# Fitting a nanobody to a TIGR02450 family Trp-rich protein

The target is a TIGR02450 family Trp-rich protein, or possibly one domain of it.

Target sequence: MNRLNPRKLLLSKWTAAHPQRREKHFLVTELFCDEEGTVLDIELQAVLTRRCQRLSWQTLQNDSEWRMGWR

Starting nanobody: DVQLVESGGGSVQAGGSLRLSCAASGRTSDIFATAWFRQAPGKEREFVVAISRSSGSPSYADSVKGRFTISVDNAKDTVYLQMNSLKPEDTAVYYCAAFVYRDGSERLRQYWGLGTQVTVSS

Predicted starting complex, target first:
Amino acid sequence: MNRLNPRKLLLSKWTAAHPQRREKHFLVTELFCDEEGTVLDIELQAVLTRRCQRLSWQTLQNDSEWRMGWR
Amino acid sequence: DVQLVESGGGSVQAGGSLRLSCAASGRTSDIFATAWFRQAPGKEREFVVAISRSSGSPSYADSVKGRFTISVDNAKDTVYLQMNSLKPEDTAVYYCAAFVYRDGSERLRQYWGLGTQVTVSS
């Protein structure tokens, strides 16, 4: 699994291991926190399509689907 | 509010070299990363290289590692791509992209140039 600090995910670069529909490279564009400041979700934007999706930050821990950096 | 102009494209024989430039103008101080992508005819646009301002460490697509080198001239707001040992498979339009994030706005913006043609003949 990818070892991550969710507070440092903003603006991080990601590559999908199994890309679909011209969506291989991504950026974390927003963090969503609870009222205590704990990061729960992220907004992930595909670079080429600009499509955004909201995911739990733990989704990026799965290193069979997500690689850190743009490759 | 950021404009990117690529230059340096052209035709070259396999094994040759070219240097691309991406000149940024406008509100360039908030650029946190710059990248090159390329698109060959009939193919999807693909990643070539990126460099982040904070780390200064570039990351390269596997297909270009060891042959291409990205560098930055901050005084000129210009990013360069040195392309060595060119192959026919490198033939594409090369696009520069800049990624901008402003504290307080919370909106990431992407800016793209119009591209410069690179043609590598065998």

Numbering is sequential along each chain and follows no antibody scheme. Everything here is computational: structures and outcomes come from prediction, not from an assay.

The nanobody starts out covering a largely hydrophobic patch of strands and loops. Its CDR3 places Phe99 against the target's Leu27, Val47 and Trp70, with Phe32 of CDR1 nearby on Leu11 and Leu27. The framework joins in: Phe47 meets the target's His25, Trp70 and Arg71, while Phe37, Arg45 and Trp112 gather around Leu48.

Each candidate is built from the best design so far, the reference, and compared with it. Substituted residues are always the binder's, and the residues they touch are the target's.

## CDR3 and the hydrophobic patch

The first candidate changes phenylalanine 99 to tryptophan and leucine 108 to valine. Phe99 lies against Leu27, Val47 and Trp70, and Leu108 against Leu27 and Thr29. Predicted binding strength is higher than for the starting design, so this becomes the reference. Both new residues keep the same partners. The binder's Ser52 gains a hydrogen bond to Lys13, and its Gln110 loses one to Gln45. The larger ring may fill the patch better, though the two substitutions cannot be separated.

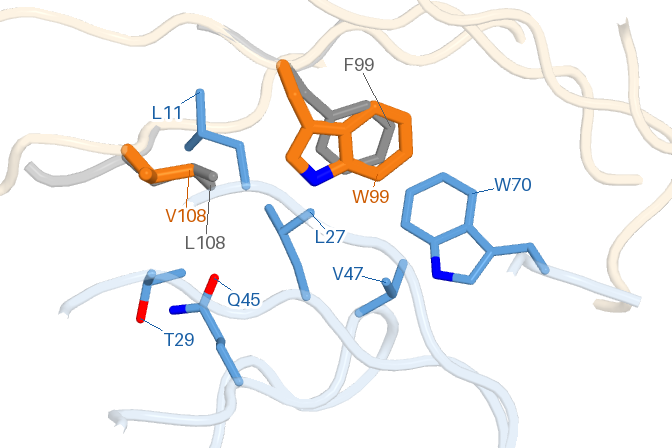
Phenylalanine 99 to tryptophan and leucine 108 to valine near the target's Leu27, Thr29, Val47 and Trp70, with old side chains gray, new ones orange and target residues blue. The close-ups each come from a single predicted structure, whose polar contacts are dashed; the text follows the consensus of the predictions, so the two can differ.

Next come proline 58 to threonine, tryptophan 99 to phenylalanine, arginine 107 to lysine and glutamine 110 to aspartate. Pro58 has no steady partner, Trp99 covers the patch, and Arg107 forms a salt bridge with Glu30. Gln110 hydrogen-bonds to the Val47 backbone and rests on Arg50. The modelled grip is far looser than before. No reliable pose emerges, so the contacts cannot identify a cause.

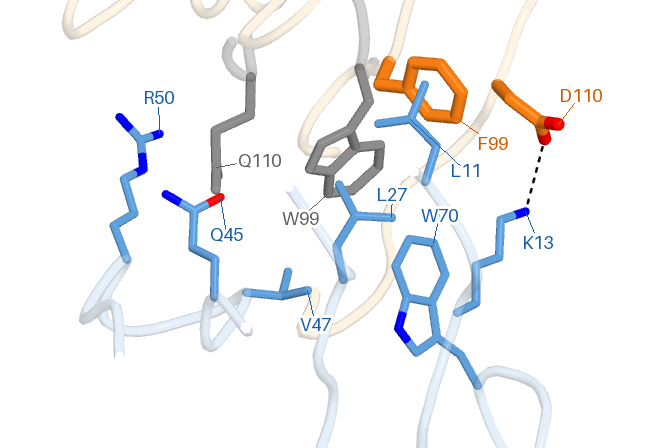
Tryptophan 99 to phenylalanine and glutamine 110 to aspartate, with the target's Leu27, Val47, Arg50 and Trp70.

## Around the target's Leu11 and Lys13

Another candidate swaps phenylalanine 32 to glycine and tyrosine 101 to serine. Phe32 touches Leu11 and Leu27, and Tyr101 touches Leu10 and Leu11. Put simply, the binder is predicted to stick far less tightly. Gly32 only grazes Leu11, and Ser101 has no lasting contact. The binder's Val108 picks up Leu11, but its Phe47 loses Arg71. Removing both rings probably leaves the target's leucines poorly covered.

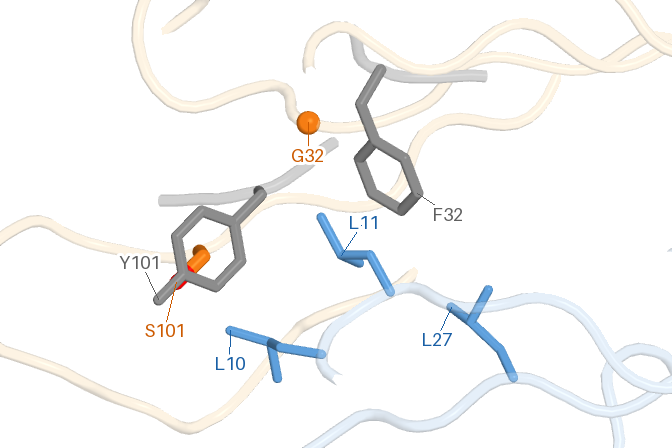
Phenylalanine 32 to glycine and tyrosine 101 to serine beside the target's Leu10, Leu11 and Leu27.

Now take alanine 33 to glutamine and alanine 50 to valine. Ala33 has no steady contact, while Ala50 sits against Trp70. The pair improves predicted binding and is carried forward in the new reference. Gln33 hydrogen-bonds to Lys13, and Val50 reaches both Lys13 and Trp70, although the binder's Phe32 loses Leu27 and its Ser59 loses a hydrogen bond to Trp70. Lysine has a greasy stem and a charged tip, so a small hydrophobe and an amide plausibly suit it together.

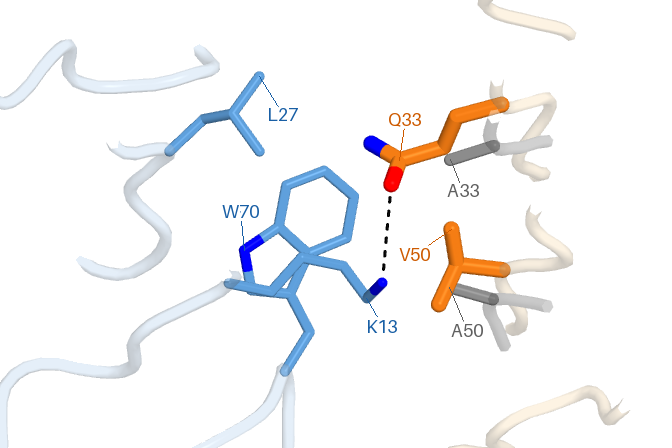
Alanine 33 to glutamine and alanine 50 to valine near the target's Lys13 and Trp70.

## The binder's aromatic residues and Gln110

Phenylalanine 32 to leucine is paired with glutamine 110 to tyrosine. Phe32 now rests on Leu11, and Gln110 still meets the Val47 backbone and Arg50. Computed binding strength is far lower than for the reference, and the model finds no convincing placement. Tyrosine may be too bulky for the glutamine's site, but Leu32 could equally be responsible.

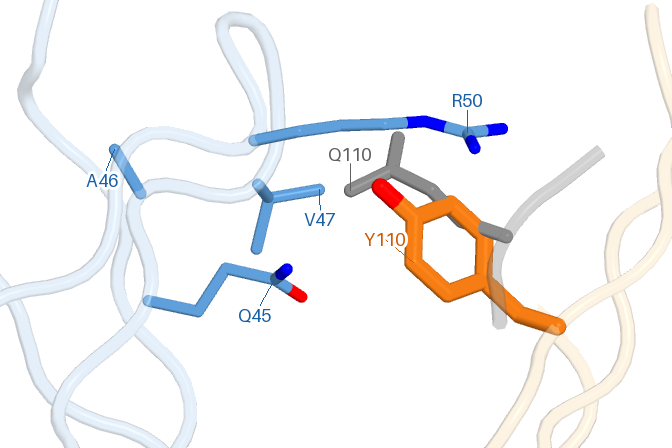
Glutamine 110 to tyrosine beside the target's Val47 and Arg50.

The next candidate combines phenylalanine 32 to valine, tryptophan 99 to tyrosine, tyrosine 101 to tryptophan and valine 108 to leucine. The old residues span Leu10, Leu11, Leu27, Thr29, Val47 and Trp70. Its predicted hold is much looser, with no trustworthy pose. The side chains remain broadly hydrophobic, which suggests that shape matters here too.

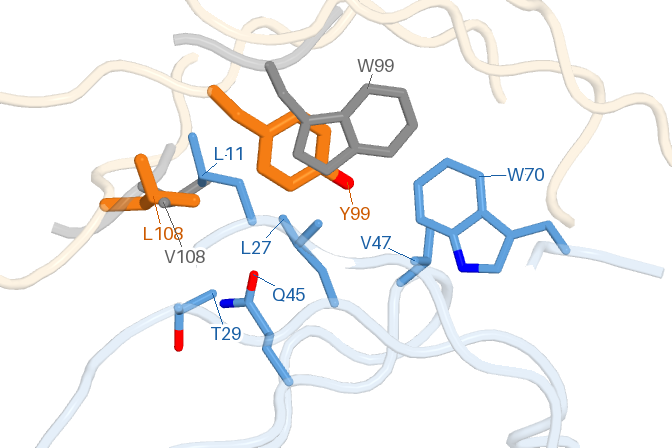
Tryptophan 99 to tyrosine and valine 108 to leucine near the target's Leu27, Thr29, Val47 and Trp70.

Glutamine 110 to tyrosine returns, now with phenylalanine 32 to methionine, again altering the contacts at Val47, Arg50 and Leu11. This binder is expected to stick much less tightly, and its position is uncertain. A flexible methionine does not rescue the Tyr110 combination.

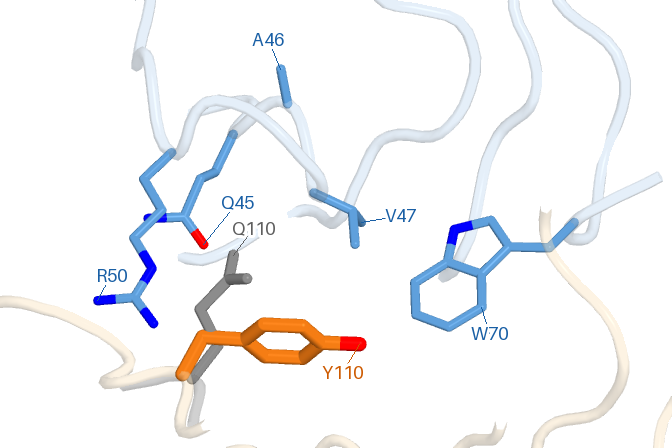
Glutamine 110 to tyrosine with the target's Val47, Arg50 and Trp70.

Valine 50 to proline comes with arginine 107 to threonine. Val50 touches Lys13 and Trp70, and Arg107 pairs with Glu30. The substitutions severely impair predicted binding and leave no dependable pose. Proline lacks a backbone hydrogen-bond donor and might distort the strand carrying position 50.

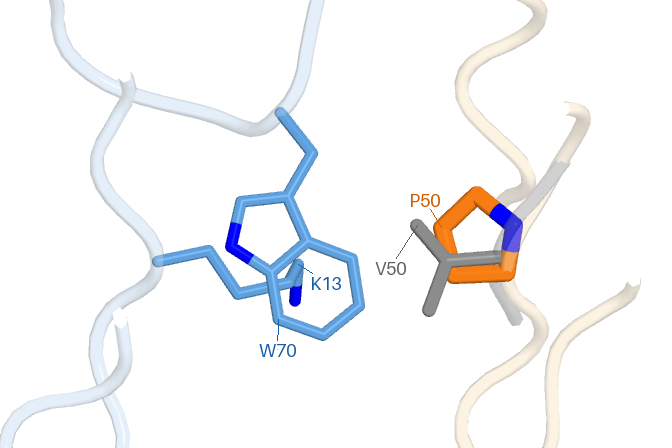
Valine 50 to proline near the target's Lys13 and Trp70, with the variant laid onto the earlier design's pose.

Phenylalanine 32 to leucine and tryptophan 99 to tyrosine replace one ring on Leu11 and another on Leu27, Val47 and Trp70. Predicted binding strength falls far below the reference, and the model cannot settle on a placement. Both side chains shrink, possibly loosening the hydrophobic fit.

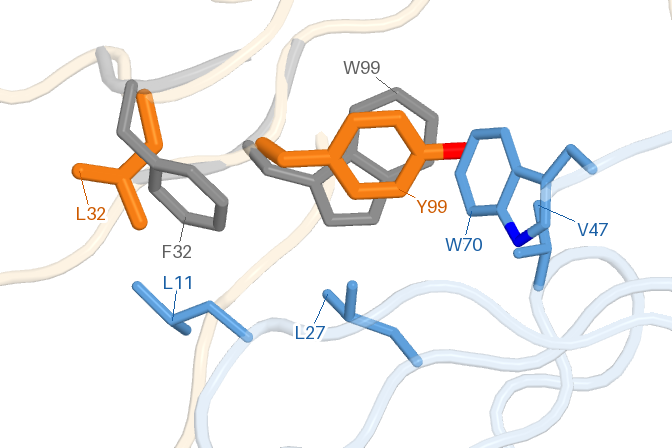
Phenylalanine 32 to leucine and tryptophan 99 to tyrosine near the target's Leu11, Leu27, Val47 and Trp70, overlaid on the earlier design's pose.

## Toward the target's Glu30 and Arg50

Phenylalanine 32 to methionine is now joined by arginine 107 to tyrosine, changing the partners of Leu11 and Glu30. The computed grip is far looser. Met32 still touches Leu11, but Tyr107 finds no steady partner. The binder's Glu44 gains a salt bridge with Arg22, while its Glu106 ends up near the target's Glu30. Repulsion between those acids may contribute, as may the missing ring at position 32.

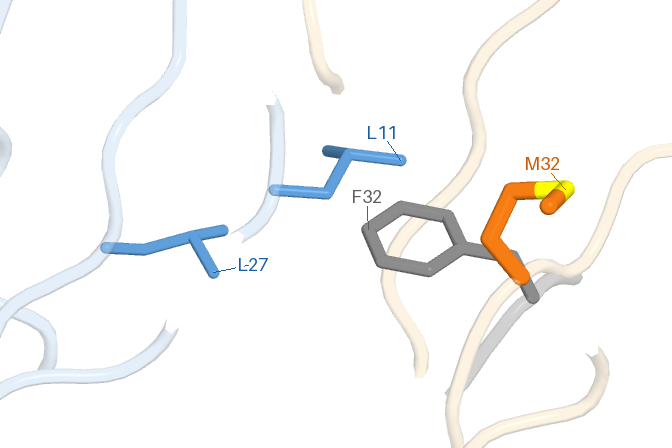
Phenylalanine 32 to methionine beside the target's Leu11 and Leu27.

A broader candidate makes phenylalanine 32 to tyrosine, serine 52 to proline, arginine 107 to isoleucine and glutamine 110 to methionine. Ser52 by now only brushes Lys13, and the others contact Leu11, Glu30, Val47 and Arg50. The binder is predicted to cling far more weakly. With no credible pose, the loss cannot be traced to one substitution.

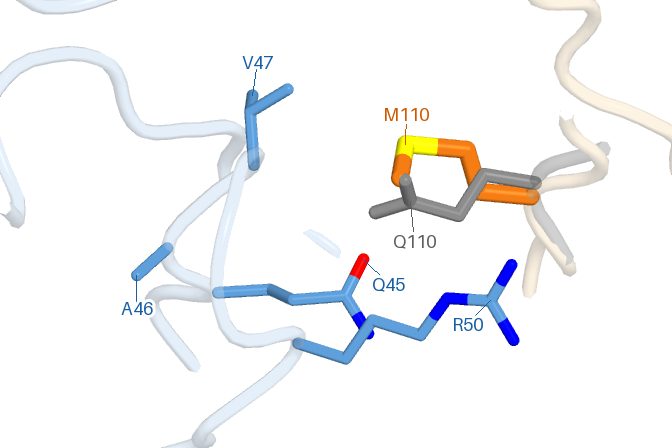
Glutamine 110 to methionine near the target's Val47 and Arg50.

Arginine 107 to lysine and glutamine 110 to asparagine preserve the kind of chemistry facing Glu30, Val47 and Arg50. Together they greatly impair modelled binding. Lys107 has no stable contact, and Asn110 hydrogen-bonds to Arg50 but gives up the Val47 backbone. The binder's Tyr101 also loses Leu11, and its Phe37 moves from Leu48 to His25. A shifted fit may cost more than the new hydrogen bonding returns.

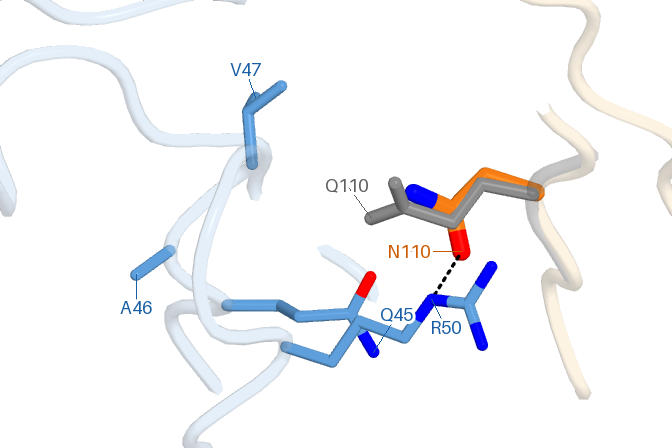
Glutamine 110 to asparagine near the target's Val47 and Arg50.

Next are phenylalanine 32 to tyrosine, serine 52 to alanine, arginine 107 to histidine and glutamine 110 to leucine. The old residues meet Leu11, Lys13 (lightly), Glu30, and Val47 with Arg50, respectively. Expected binding strength is far lower, and the pose is unresolved. Leucine's side chain cannot hydrogen-bond as glutamine's does, which is one possible cause among several.

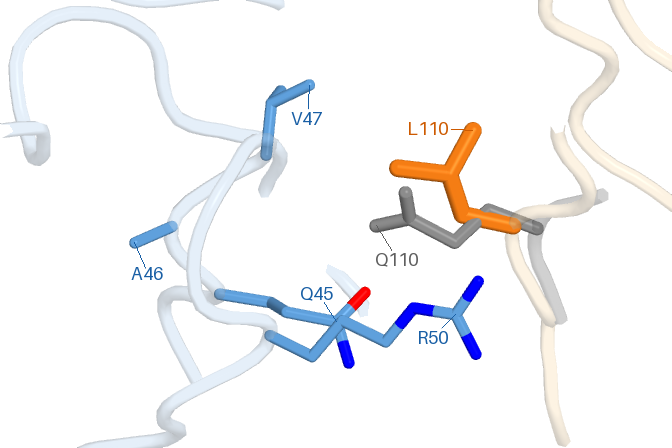
Glutamine 110 to leucine near the target's Val47 and Arg50, with the variant placed on the earlier design's pose.

Glutamate 106 to aspartate accompanies arginine 107 to lysine. Glu106 has no steady partner, and Arg107 has its bridge to Glu30. The predicted grip is about the same as before, so the reference stays. Neither new residue holds a target contact. The salt bridge therefore seems dispensable, which points to Asn110 as the likelier problem in the earlier pairing with Lys107.

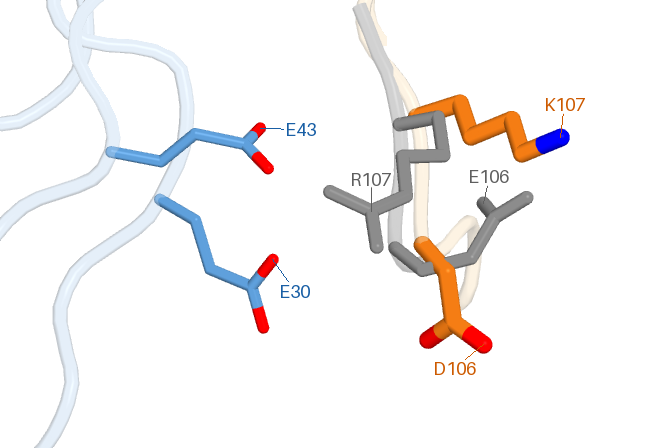
Glutamate 106 to aspartate and arginine 107 to lysine, with the target's Glu30 and Glu43.

## CDR2 and CDR3 together

Valine 50 to asparagine and arginine 107 to tryptophan alter the residue touching Lys13 and Trp70 and the one bridging to Glu30. The binder is predicted to stick less tightly. Asn50 keeps both neighbours, while Trp107 has no steady contact. Since the bridge can apparently be spared, a polar amide against Trp70 is a plausible cost, though the bulky Trp107 may also matter.

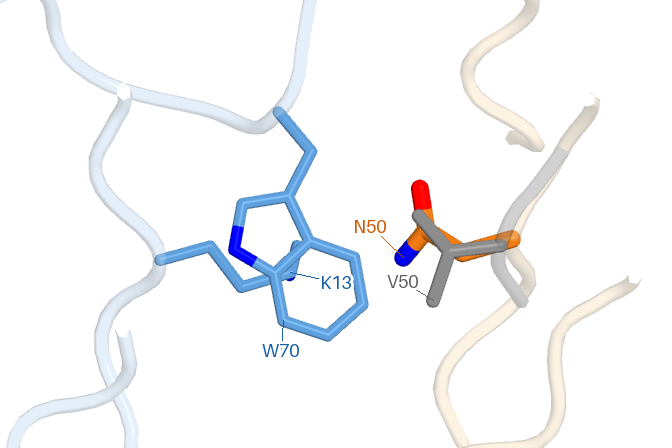
Valine 50 to asparagine beside the target's Lys13 and Trp70.

Another set comprises serine 52 to threonine, glutamate 106 to aspartate, valine 108 to alanine and glutamine 110 to leucine. Ser52 skims Lys13, Glu106 has no regular partner, Val108 touches Thr29, and Gln110 meets Val47 and Arg50. The set sharply impairs predicted binding and yields no reliable pose. Asp106 was tolerated earlier, so suspicion falls on the other substitutions.

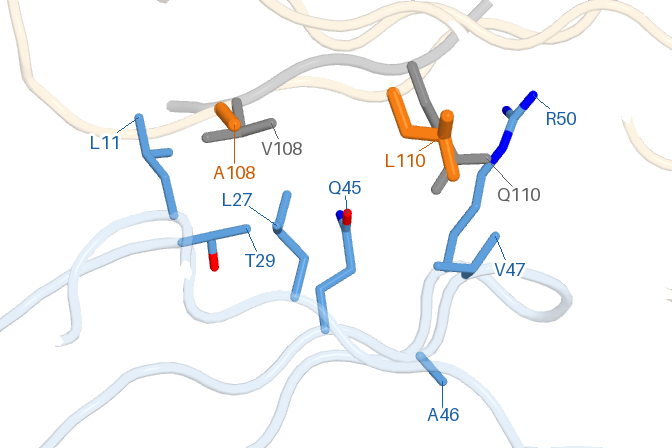
Valine 108 to alanine and glutamine 110 to leucine near the target's Thr29, Val47 and Arg50.

Then come phenylalanine 32 to asparagine, serine 52 to leucine, tyrosine 101 to tryptophan and glutamine 110 to histidine. These positions touch Leu10, Leu11, Val47 and Arg50, and lightly Lys13. Modelled binding strength is far below the reference, with no clear placement. Polar Asn32 would be a poor match for Leu11, but its effect is not isolated.

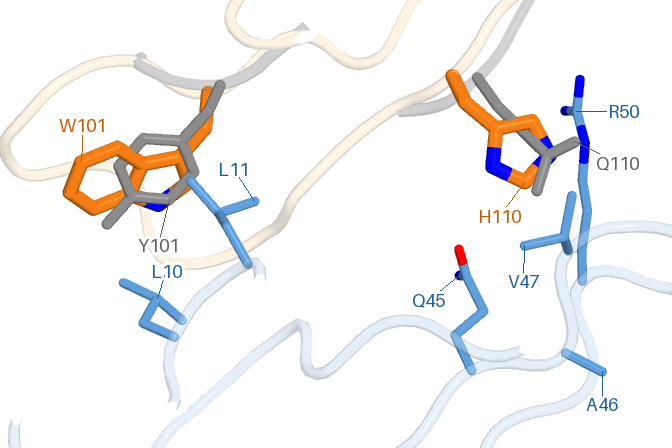
Tyrosine 101 to tryptophan and glutamine 110 to histidine with the target's Leu10, Leu11, Val47 and Arg50.

The next candidate takes aspartate 30 to glycine, serine 52 to glutamate, glutamate 106 to glycine and glutamine 110 to aspartate. The binder's Asp30 and Glu106 lack steady contacts, Ser52 grazes Lys13, and Gln110 meets Val47 and Arg50. The predicted grip is tighter, and this becomes the reference. Glu52 forms a salt bridge with Lys13, Asp110 with Arg50, and the binder's unchanged Glu44 with Arg22. Gly30 has no steady contact, and Gly106 just brushes Thr29. Moving negative charge to face the target's basic residues probably helps. However, Asp110 also appeared in a much weaker candidate, so the credit belongs to the combination.

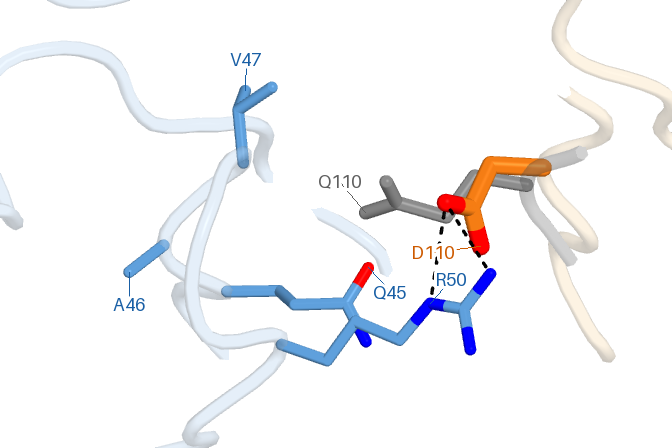
Glutamine 110 to aspartate beside the target's Val47 and Arg50.

## What this target wants

That last candidate is the best overall, with a confidently modelled interface and far stronger predicted binding than the starting design.

Final sequence: DVQLVESGGGSVQAGGSLRLSCAASGRTSGIFQTAWFRQAPGKEREFVVVIERSSGSPSYADSVKGRFTISVDNAKDTVYLQMNSLKPEDTAVYYCAAWVYRDGSGRVRDYWGLGTQVTVSS

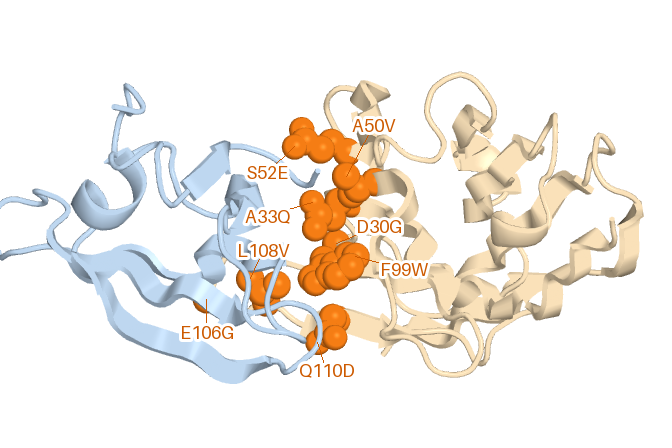
The whole final complex, with the target pale blue, the binder pale orange and side chains that differ from the start as orange spheres.

The predictions favor a hydrophobic, aromatic centre. The binder's Trp99 covers Leu27, Val47 and Trp70, Phe32 and Tyr101 share the target's leucines around Leu11, and compact Val50 and Val108 meet Trp70 and Thr29. Framework residues Phe37, Arg45, Phe47 and Trp112 extend the contact over His25, Leu48 and Arg71, though none was varied.

Around that centre, the predictions favor partners for the target's positive charges: Gln33 and Glu52 for Lys13, Asp110 for Arg50, and Glu44 for Arg22. The binder's Arg107 bridge to Glu30 looks optional.

They disfavor replacing Phe32, Trp99 or Tyr101, putting proline or asparagine at position 50, and putting asparagine or a hydrophobic or aromatic residue at position 110. Every candidate changed several residues at once, so these preferences are inferred from combinations.